# Covering a greasy helix ringed with charge

The target is a DUF1491 family protein from an uncultured Roseobacter species. Its binding site poses a mixed chemical problem. One helix offers Phe8, Ala12, Leu14 and Ala15, which invite nonpolar contact, but Arg7, Asp11, Arg16 and Arg18 sit among them. A loop with Arg3, Leu4 and Thr5 lies to one side, and Ile26 and His29 to another. A binder has to cover the greasy surface without leaving the charged and polar groups badly matched.

Every structure and every outcome here is a model's prediction; no assay has measured any of it.

Target sequence: MARLTARFWIDAYLARLRTQDIPAFIVTHGDDTAGSVLVKVNQLDGQATVYQRSYNLLDDKQSWAILEQGDEVQVDASIARQRGFDPDIWVVEVEDRQGRHLLDQPGMA

The binder is a 79-residue helical miniprotein, and the starting design is the first current lead.

Starting binder sequence: SRDRYRYRYFDDDRDREYFRDFLRMVEKIAKRIRELSGGNPPTAEDLLKALESIDDPILQELGPDEDTIRFLAAFFGIQ

Predicted complex (target, then binder):
Amino acid sequence: MARLTARFWIDAYLARLRTQDIPAFIVTHGDDTAGSVLVKVNQLDGQATVYQRSYNLLDDKQSWAILEQGDEVQVDASIARQRGFDPDIWVVEVEDRQGRHLLDQPGMA
Amino acid sequence: SRDRYRYRYFDDDRDREYFRDFLRMVEKIAKRIRELSGGNPPTAEDLLKALESIDDPILQELGPDEDTIRFLAAFFGIQ
Repeated sequence: MARLTARFWIDAYLARLRTQDIPAFIVTHGDDTAGSVLVKVNQLDGQATVYQRSYNLLDDKQSWAILEQGDEVQVDASIARQRGFDPDIWVVEVEDRQGRHLLDQPGMA
Repeated sequence: SRDRYRYRYFDDDRDREYFRDFLRMVEKIAKRIRELSGGNPPTAEDLLKALESIDDPILQELGPDEDTIRFLAAFFGIQ
């Protein structure tokens, strides 16, 4: 059984954000097939949050968890560290003053 | 690109073109689902029939696998 590719998921995510007029763009192009994804939510006031998938082997569930939250510089430094560990990683930046990210909608985990 | 951090640019044309093709695929699916559902709330069968009847390069590349179908059902609010 083939898995959903990272590229397909990202474009579906961007399309969903577009329906809510939430600007987003790909900051880092990762591996199309299996690249991990970081989502940076920039509140446009100097604050940001970066999310990563968290997989719990005990209950077999994925969810989006905060990797880092705070000043944008601090968040960008955290992202840069993750990119150094994983060169195949995708980074998507979402811009919203209210911090909306839609990652909690059905099918986005 | 020479800037690897905040200013690293991807090939915007490639990412932009793929996203445009993705949106076109979504529009094809949505239109076909509406045709098949006849104004009723769409069903998983409507989605499956839509996916089988649409000629789209992205769908052809991915193939009809259960994870993709389940994802698209959630994406279109079907269930």

## Helices 2, 4 and 5 around Phe8

Binder Phe22, on helix 2, packs against target Phe8, Asp11, Ala12 and Ala15. What happens if a smaller, non-aromatic side chain takes its place, as in p.Phe22Leu?

The variant is strongly disfavored by the calculation, and the current lead stays. The model no longer places the binder reliably, so there are no new contacts to interpret. A plausible reason is that leucine lacks the broad aromatic face that phenylalanine offers this patch.

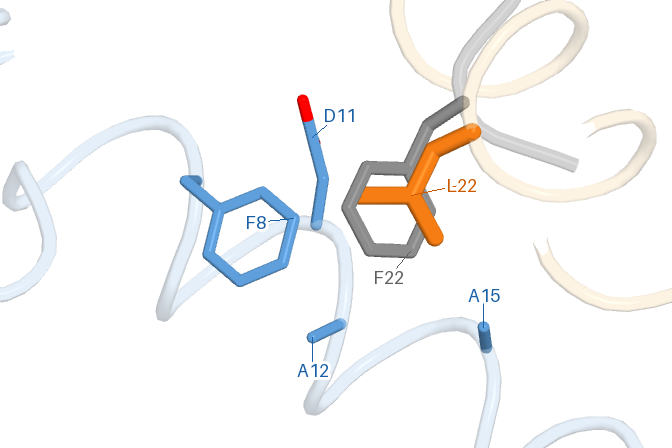
Close-up of p.Phe22Leu, with the old side chain in gray, the new one in orange, and target Phe8, Asp11, Ala12 and Ala15 in blue. Here and below, any dashes link polar atoms that lie close in one sampled model; the text follows the consensus of the predictions, so the two can differ.

Ile58, on helix 4, packs on target Phe8, while Asp67, on helix 5, makes only slight contact with Ala2, Arg3 and Leu4. Can p.Ile58Met and p.Asp67Phe together make more of both places?

Predicted affinity decreases greatly, so the lead is unchanged. Phe67 does pack on Ala2, Arg3 and Leu4, but Met58 holds no lasting contact, and binder Phe71 and Leu72 lose their packing on Trp9 and Phe8 respectively. The gain at the loop apparently doesn't make up for the losses, though the pair can't show which replacement matters more.

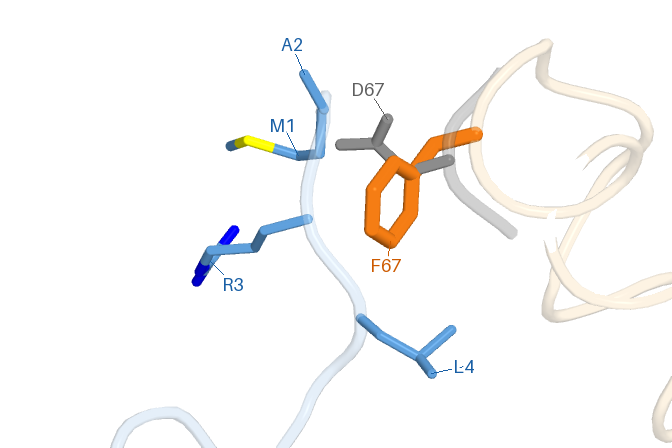
Close-up of p.Asp67Phe beside target Met1, Ala2, Arg3 and Leu4.

On helix 2, Arg14 sits near target Arg7, a meeting of like charges, and Phe19 packs on Asp11, Leu14, Ala15 and Arg18. Would p.Arg14Tyr and p.Phe19Lys suit these neighbors better?

The predicted effect is strongly negative, and the lead holds. The binder's placement becomes unreliable, so its contacts can't be read. Putting a charged lysine where an aromatic ring met Leu14 and Ala15 may contribute, but the two replacements aren't separated.

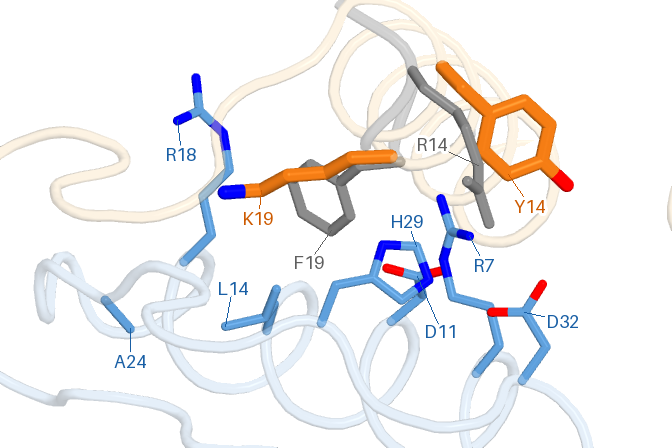
Close-up of p.Arg14Tyr and p.Phe19Lys near target residues including Arg7, Asp11, Leu14, Arg18 and His29.

Met25, on helix 2, packs on target Phe8, and Asp67 lightly touches the Ala2–Leu4 loop. What do p.Met25Lys and p.Asp67Tyr do in combination?

The calculation finds little change, and the current lead is kept. The binder shifts on the target. Lys25 has no lasting contact, while Tyr67 packs on Leu4 and Ala109 and Phe10 gains packing on Leu14. Contacts from Leu23 and Ile58 disappear, so gains and losses may roughly cancel.

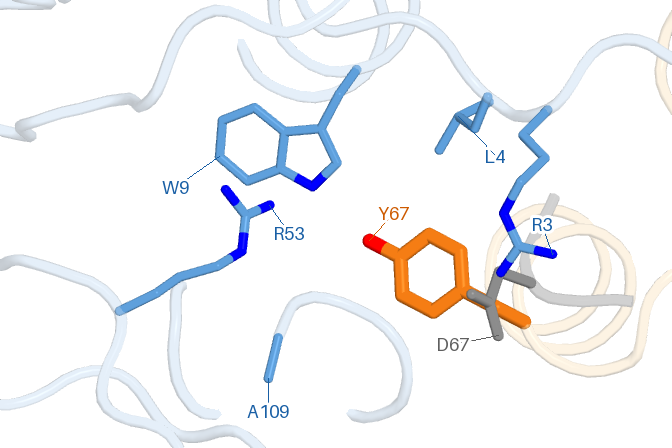
Close-up of p.Asp67Tyr, with the old binder laid onto the new pose, near target Arg3, Leu4, Trp9, Arg53 and Ala109.

## The charged edge near Arg7 and His29

Phe10, in a loop, lightly touches target Ile26, and Phe19 packs on Asp11, Leu14, Ala15 and Arg18. Can p.Phe10Ser and p.Phe19Arg replace this aromatic character with polarity?

This variant is computed to be very unfavorable; the lead remains. Arg19 makes only slight contact with Arg7, Asp11, Leu14 and Ile26. Binder Asp65 gains a salt bridge with Arg3, but Phe22 loses Ala15 and Leu72 loses Phe8. Arginine's charge is probably a poor match for the nonpolar part of this patch, though the serine may also contribute.

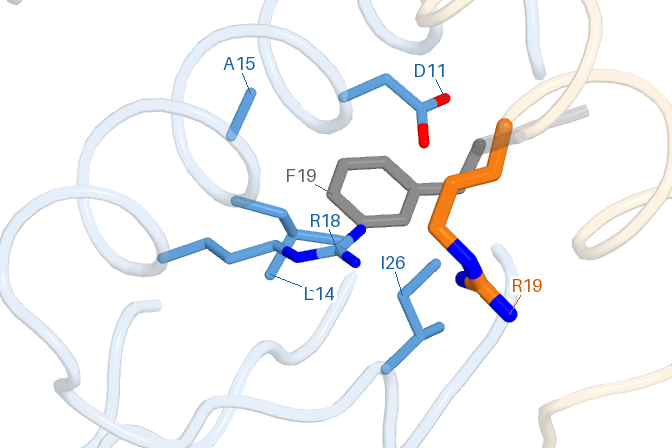
Close-up of p.Phe19Arg near target Asp11, Leu14, Ala15, Arg18 and Ile26.

If Arg14 faces a like charge on target Arg7, does removing that charge with p.Arg14Asn help?

Predicted affinity barely moves, and the lead is not replaced. The pose shifts, and Asn14 only grazes Arg7. The original like-charge contact is probably not very costly.

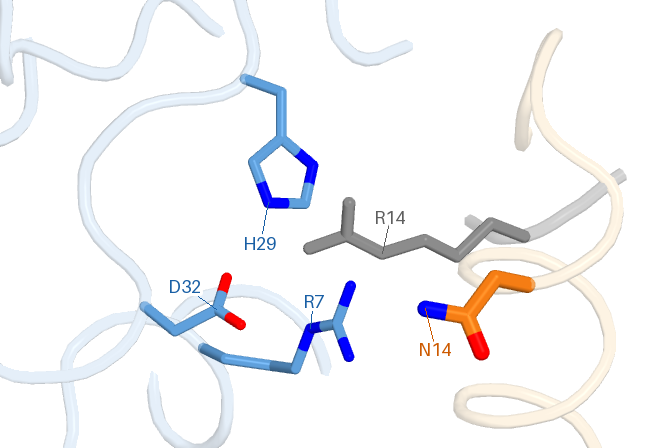
Close-up of p.Arg14Asn near target Arg7, His29 and Asp32.

Asp15, on helix 2, forms a salt bridge with target Arg7, packs on Ile26 and His29, and hydrogen-bonds to His29. Arg4, on helix 1, lightly touches Arg83. What follows from p.Arg4Gly and p.Asp15Arg?

The pair is expected to reduce affinity sharply, so the lead carries on. Arg15 now sits near the like-charged Arg7, although it forms a salt bridge with Asp11 and still packs on Ile26. The pose shifts, and Ile58 and Leu72 lose Phe8. Reversing the charge beside Arg7 is a likely problem, but Gly4 can't be excluded as a contributor.

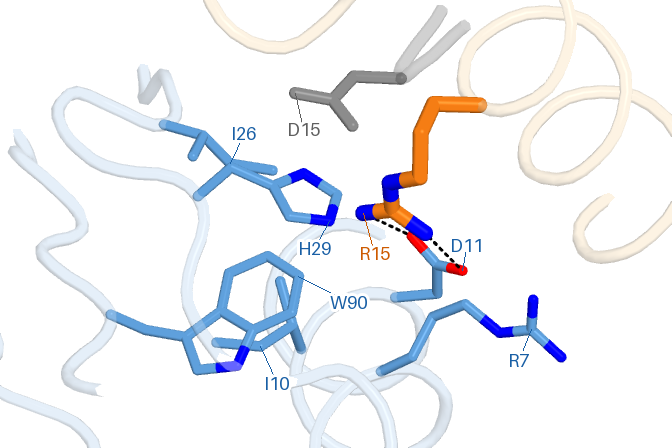
Close-up of p.Asp15Arg near target residues including Arg7, Asp11, Ile26, His29 and Trp90.

Arg20 and Asp21 lie on helix 2 without lasting target contact. Does changing their charges through p.Arg20Glu and p.Asp21Ala matter?

The predicted effect is close to neutral, and the lead stays put. Neither new residue gains a lasting contact, although the pose shifts and Phe10 packs on Leu14. The small effect fits positions that face away from the target.

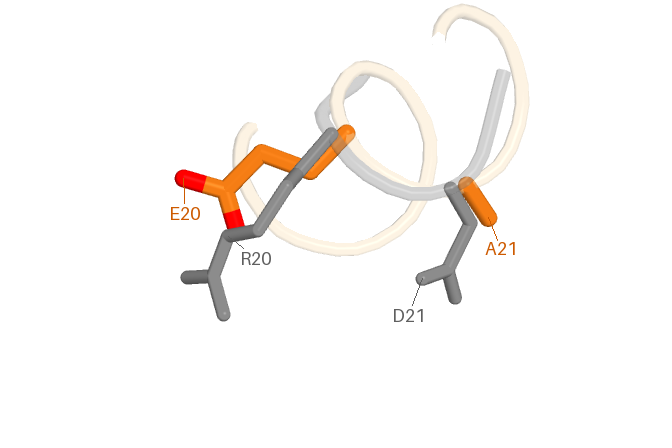
Close-up of p.Arg20Glu and p.Asp21Ala, where no target residue is close enough to be drawn.

## Helix 1 and the neighboring loops

Arg6, on helix 1, and Pro64, in a loop, also lack lasting target contact. What might p.Arg6Met and p.Pro64Leu change?

The calculation favors this variant, which becomes the current lead with both replacements. Met6 and Leu64 themselves still make no lasting contact, but Phe10 gains packing on Leu14. The contacts don't explain the improvement fully, or show which replacement brings it.

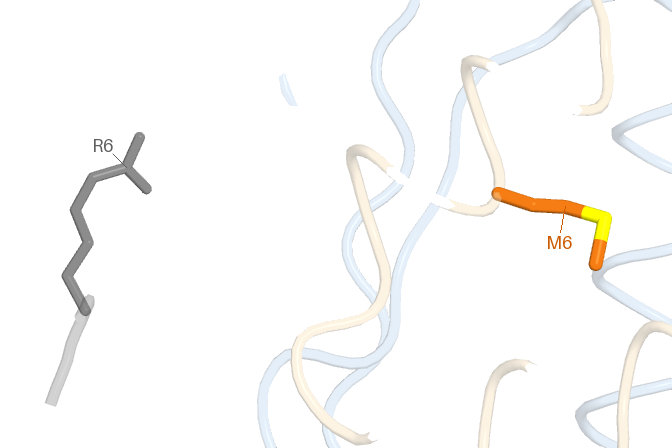
Close-up of p.Arg6Met, with the old binder laid onto the new pose and no target residue close enough to be drawn.

In this lead, Arg2 packs on target Arg18 despite their like charges, and Asp15 packs on Ile26 and His29 and hydrogen-bonds to His29. Would the nonpolar pair p.Arg2Leu and p.Asp15Leu be an advantage?

It is computed to be unfavorable, and the lead is retained. Leu15 packs on Ile26, His29 and Trp90, so packing is not what is missing. Leu2 only grazes Arg18, and Phe19 loses that residue. Leucine can't replace aspartate's charge or hydrogen bonding, a probable disadvantage here, even though binder Asp12 now hydrogen-bonds to His29.

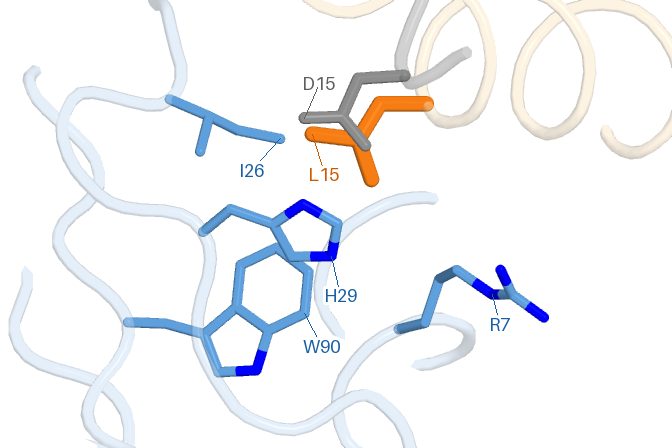
Close-up of p.Asp15Leu near target Arg7, Ile26, His29 and Trp90.

Suppose Arg2, packed near Arg18, becomes neutral while Asp67, lightly touching Met1 and Ala2, turns positive: what do p.Arg2Gln and p.Asp67Lys do?

There is little predicted difference, so the lead does not change. Gln2 makes only slight contact with Arg18, and Lys67 has no lasting contact. These edge positions probably contribute modestly, at least when changed together.

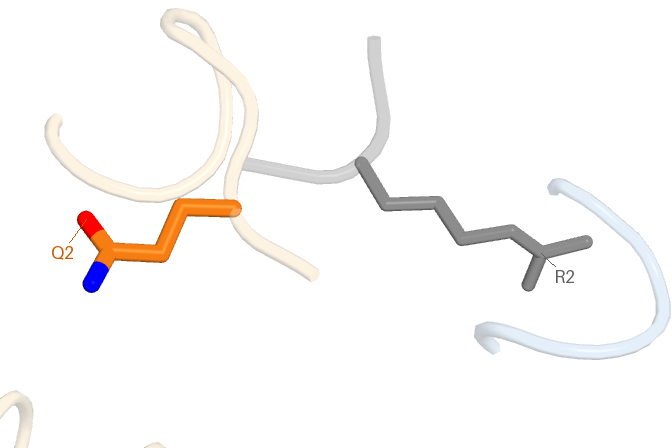
Close-up of p.Arg2Gln, with the old binder laid onto the new pose and no target residue close enough to be drawn.

## The Phe8 surface and the rim beside it

Could a long, flexible side chain, p.Phe22Met, do the work of Phe22 against Phe8, Asp11, Ala12 and Ala15?

Predicted affinity falls heavily, and the lead survives. Met22 still packs on Phe8, Asp11 and Ala12 but not Ala15; elsewhere, Phe19 loses Arg18 and Leu72 loses Phe8. Much of the local contact remains, so the absence of an aromatic ring is a reasonable suspect.

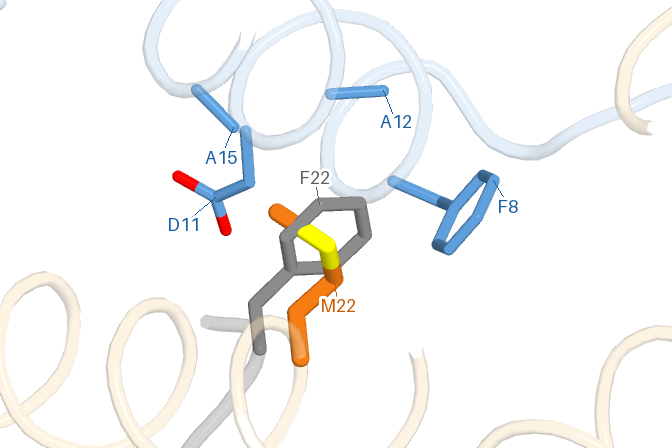
Close-up of p.Phe22Met near target Phe8, Asp11, Ala12 and Ala15.

Leu62, on helix 4, packs on target Phe8. What if a polar side chain of similar reach, p.Leu62Gln, takes over next to the loop?

This replacement is strongly favored by the calculation, and it joins the current lead. Gln62 keeps the packing on Phe8, adds Leu4, and hydrogen-bonds to the backbone of Arg3 and Thr5 and to Thr5 itself. The likely benefit is that glutamine's polar end satisfies the loop while the rest of the side chain still covers nonpolar surface.

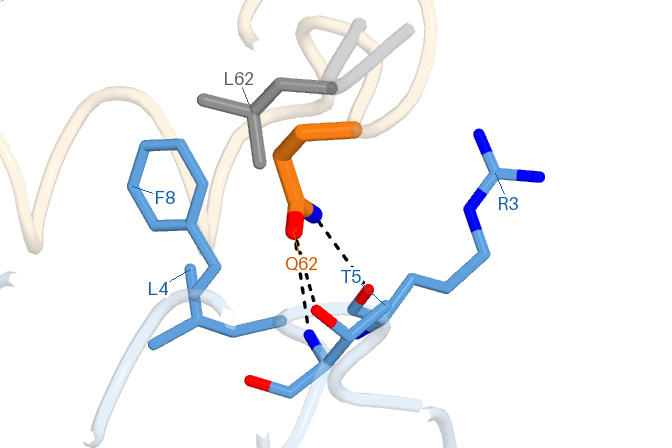
Close-up of p.Leu62Gln near target Arg3, Leu4, Thr5 and Phe8.

Asp3, on helix 1, lightly touches target Arg18, while Ala74, on helix 5, hydrogen-bonds to Arg16 through its backbone. What do p.Asp3Tyr and p.Ala74Asp do to this rim?

The prediction is nearly level, and the lead persists. Tyr3 has no lasting contact. Asp74 keeps the backbone hydrogen bond and adds packing on Pro106 and Gly107, while Phe22 loses Ala15. Keeping the backbone bond may help explain why the change at 74 is tolerated.

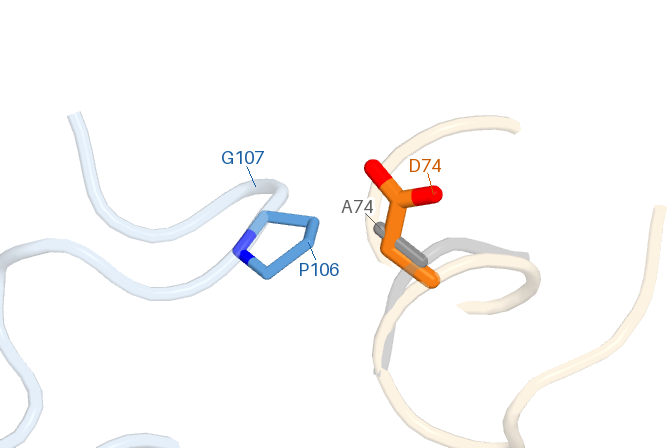
Close-up of p.Ala74Asp near target Pro106 and Gly107.

## Outer loops and helix faces

Phe10 now packs on target Leu14 and Ile26, and Thr68, on helix 5, packs on Leu4. Is there anything to gain from p.Phe10Arg with p.Thr68Phe?

The pair is expected to reduce affinity, leaving the lead as it is. Arg10 loses lasting contact, while Phe68 packs on Leu4 and Phe8 and binder Arg8 forms a salt bridge with Glu95. A charged arginine is probably less suited than phenylalanine to Leu14 and Ile26, but Phe68 may share the blame.

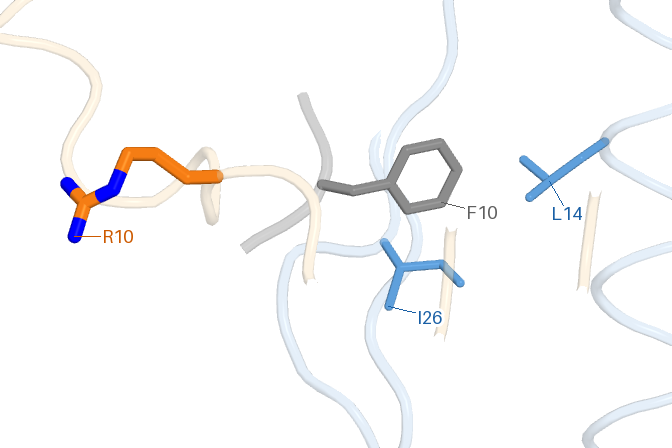
Close-up of p.Phe10Arg near target Leu14 and Ile26.

Gln62 hydrogen-bonds along the Arg3–Thr5 loop and packs on Leu4 and Phe8; Asp65, in a nearby loop, packs on Arg3. Can p.Gln62Glu and p.Asp65Tyr hold the same ground?

They come out about even with the lead, which is kept. Glu62 still hydrogen-bonds to Thr5 and its backbone and packs on Thr5 and Phe8, but its bond to the Arg3 backbone is gone. Tyr65 only grazes Met1. Glutamate's ability to keep hydrogen bonding probably preserves much of the role.

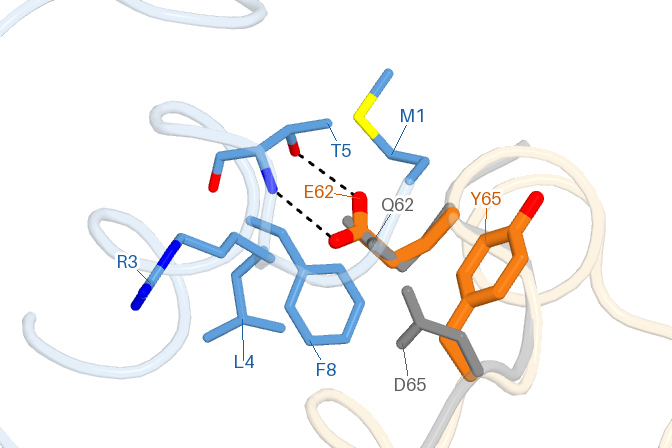
Close-up of p.Gln62Glu and p.Asp65Tyr near target Met1, Arg3, Leu4, Thr5 and Phe8.

Met25 packs on target Phe8. How does the bulky, charged p.Met25Arg fare when tested alone?

The predicted effect is strongly negative, and the lead endures. Arg25 has no lasting contact, the pose shifts, and Asp15, Tyr18 and Phe19 each lose some packing. Charge alone is not a sufficient explanation, because lysine here, paired with Tyr67 in an earlier background, changes little.

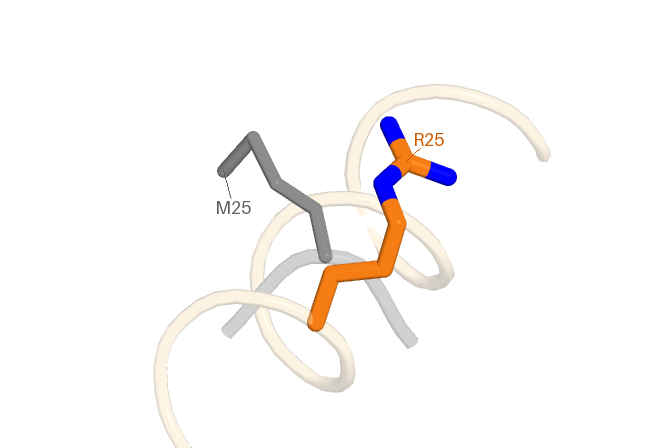
Close-up of p.Met25Arg, with the old binder laid onto the new pose and no target residue close enough to be drawn.

Arg2 packs on target Arg18 and Asp21 and forms a salt bridge with Asp21. What if its charge is reversed by p.Arg2Glu?

The calculation sees no clear difference, and the lead stands. Glu2 packs on Arg18 and forms a salt bridge with it instead, while Tyr9 gains packing on Pro23 and Phe22 loses Ala15. With both charges available on the target, one salt bridge probably substitutes for the other.

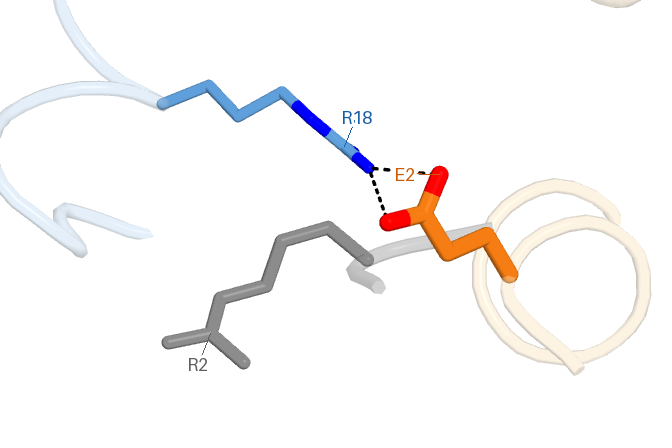
Close-up of p.Arg2Glu near target Arg18, with the old binder laid onto the new pose.

Phe10 packs on Leu14 and Ile26, and Tyr18, on helix 2, packs on Arg7 and Asp11. How much is lost by trimming both, with p.Phe10Met and p.Tyr18Ala?

Very little, by prediction, and the lead is again retained. Met10 has no lasting contact, and Ala18 only grazes Arg7 and Asp11. The visible contacts don't explain why so much lost packing costs so little.

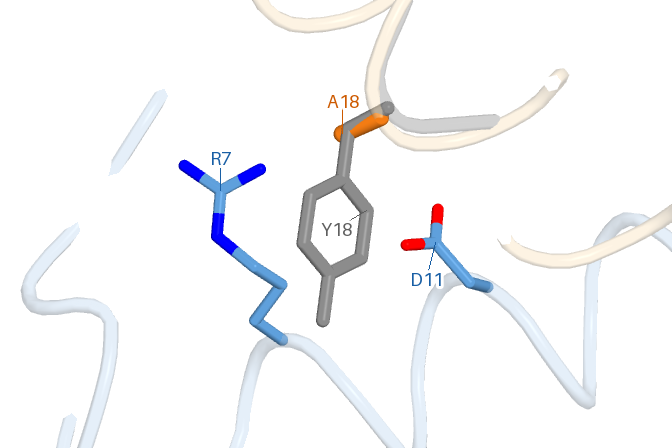
Close-up of p.Tyr18Ala near target Arg7 and Asp11.

## The complete interface

The overall best design carries p.Arg6Met, p.Pro64Leu and p.Leu62Gln. It is predicted to be far better than the starting design, and the model places its interface with confidence.

Final binder sequence: SRDRYMYRYFDDDRDREYFRDFLRMVEKIAKRIRELSGGNPPTAEDLLKALESIDDPILQEQGLDEDTIRFLAAFFGIQ

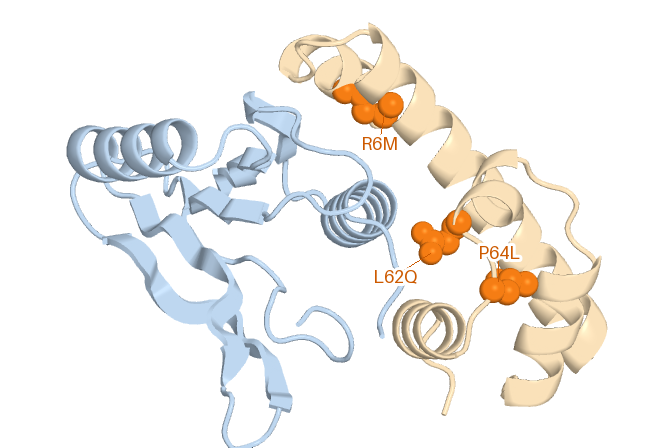
The whole final complex, with the target in pale blue, the binder in pale orange, and the side chains that differ from the start as orange spheres.

## What this target wants from a binder

The predictions favor an aromatic anchor on helix 2. Phe22 is the clearest case: leucine and methionine each fail badly there on their own. Phe19 also appears to need its ring, since lysine and arginine both accompany large predicted losses, though always alongside another replacement. Met25 should keep its contact with Phe8; arginine is strongly disfavored, while the lysine result leaves the rule uncertain.

Beside that greasy center, position 62 favors a side chain that can both pack and hydrogen-bond to the Arg3–Thr5 loop. Glutamine improves on leucine by itself, and glutamate seems workable when paired with Tyr65. At position 15, an acidic residue suits Arg7 and His29. Arginine and leucine both accompany predicted losses, but neither is tested alone.

Other positions are more forgiving. Position 14 accepts asparagine, and position 2 accepts glutamate, with little predicted change. Position 10 is less clear: serine and arginine appear in poorer pairs, yet methionine appears in a neutral one. The benefit of Met6 and Leu64 is a reminder that residues without direct contact can matter for reasons the interface doesn't reveal.

What the predictions advise against, then, is shrinking or reshaping the Phe22 anchor, placing positive charge at position 19, and giving up the acidic group at position 15 merely to gain more packing.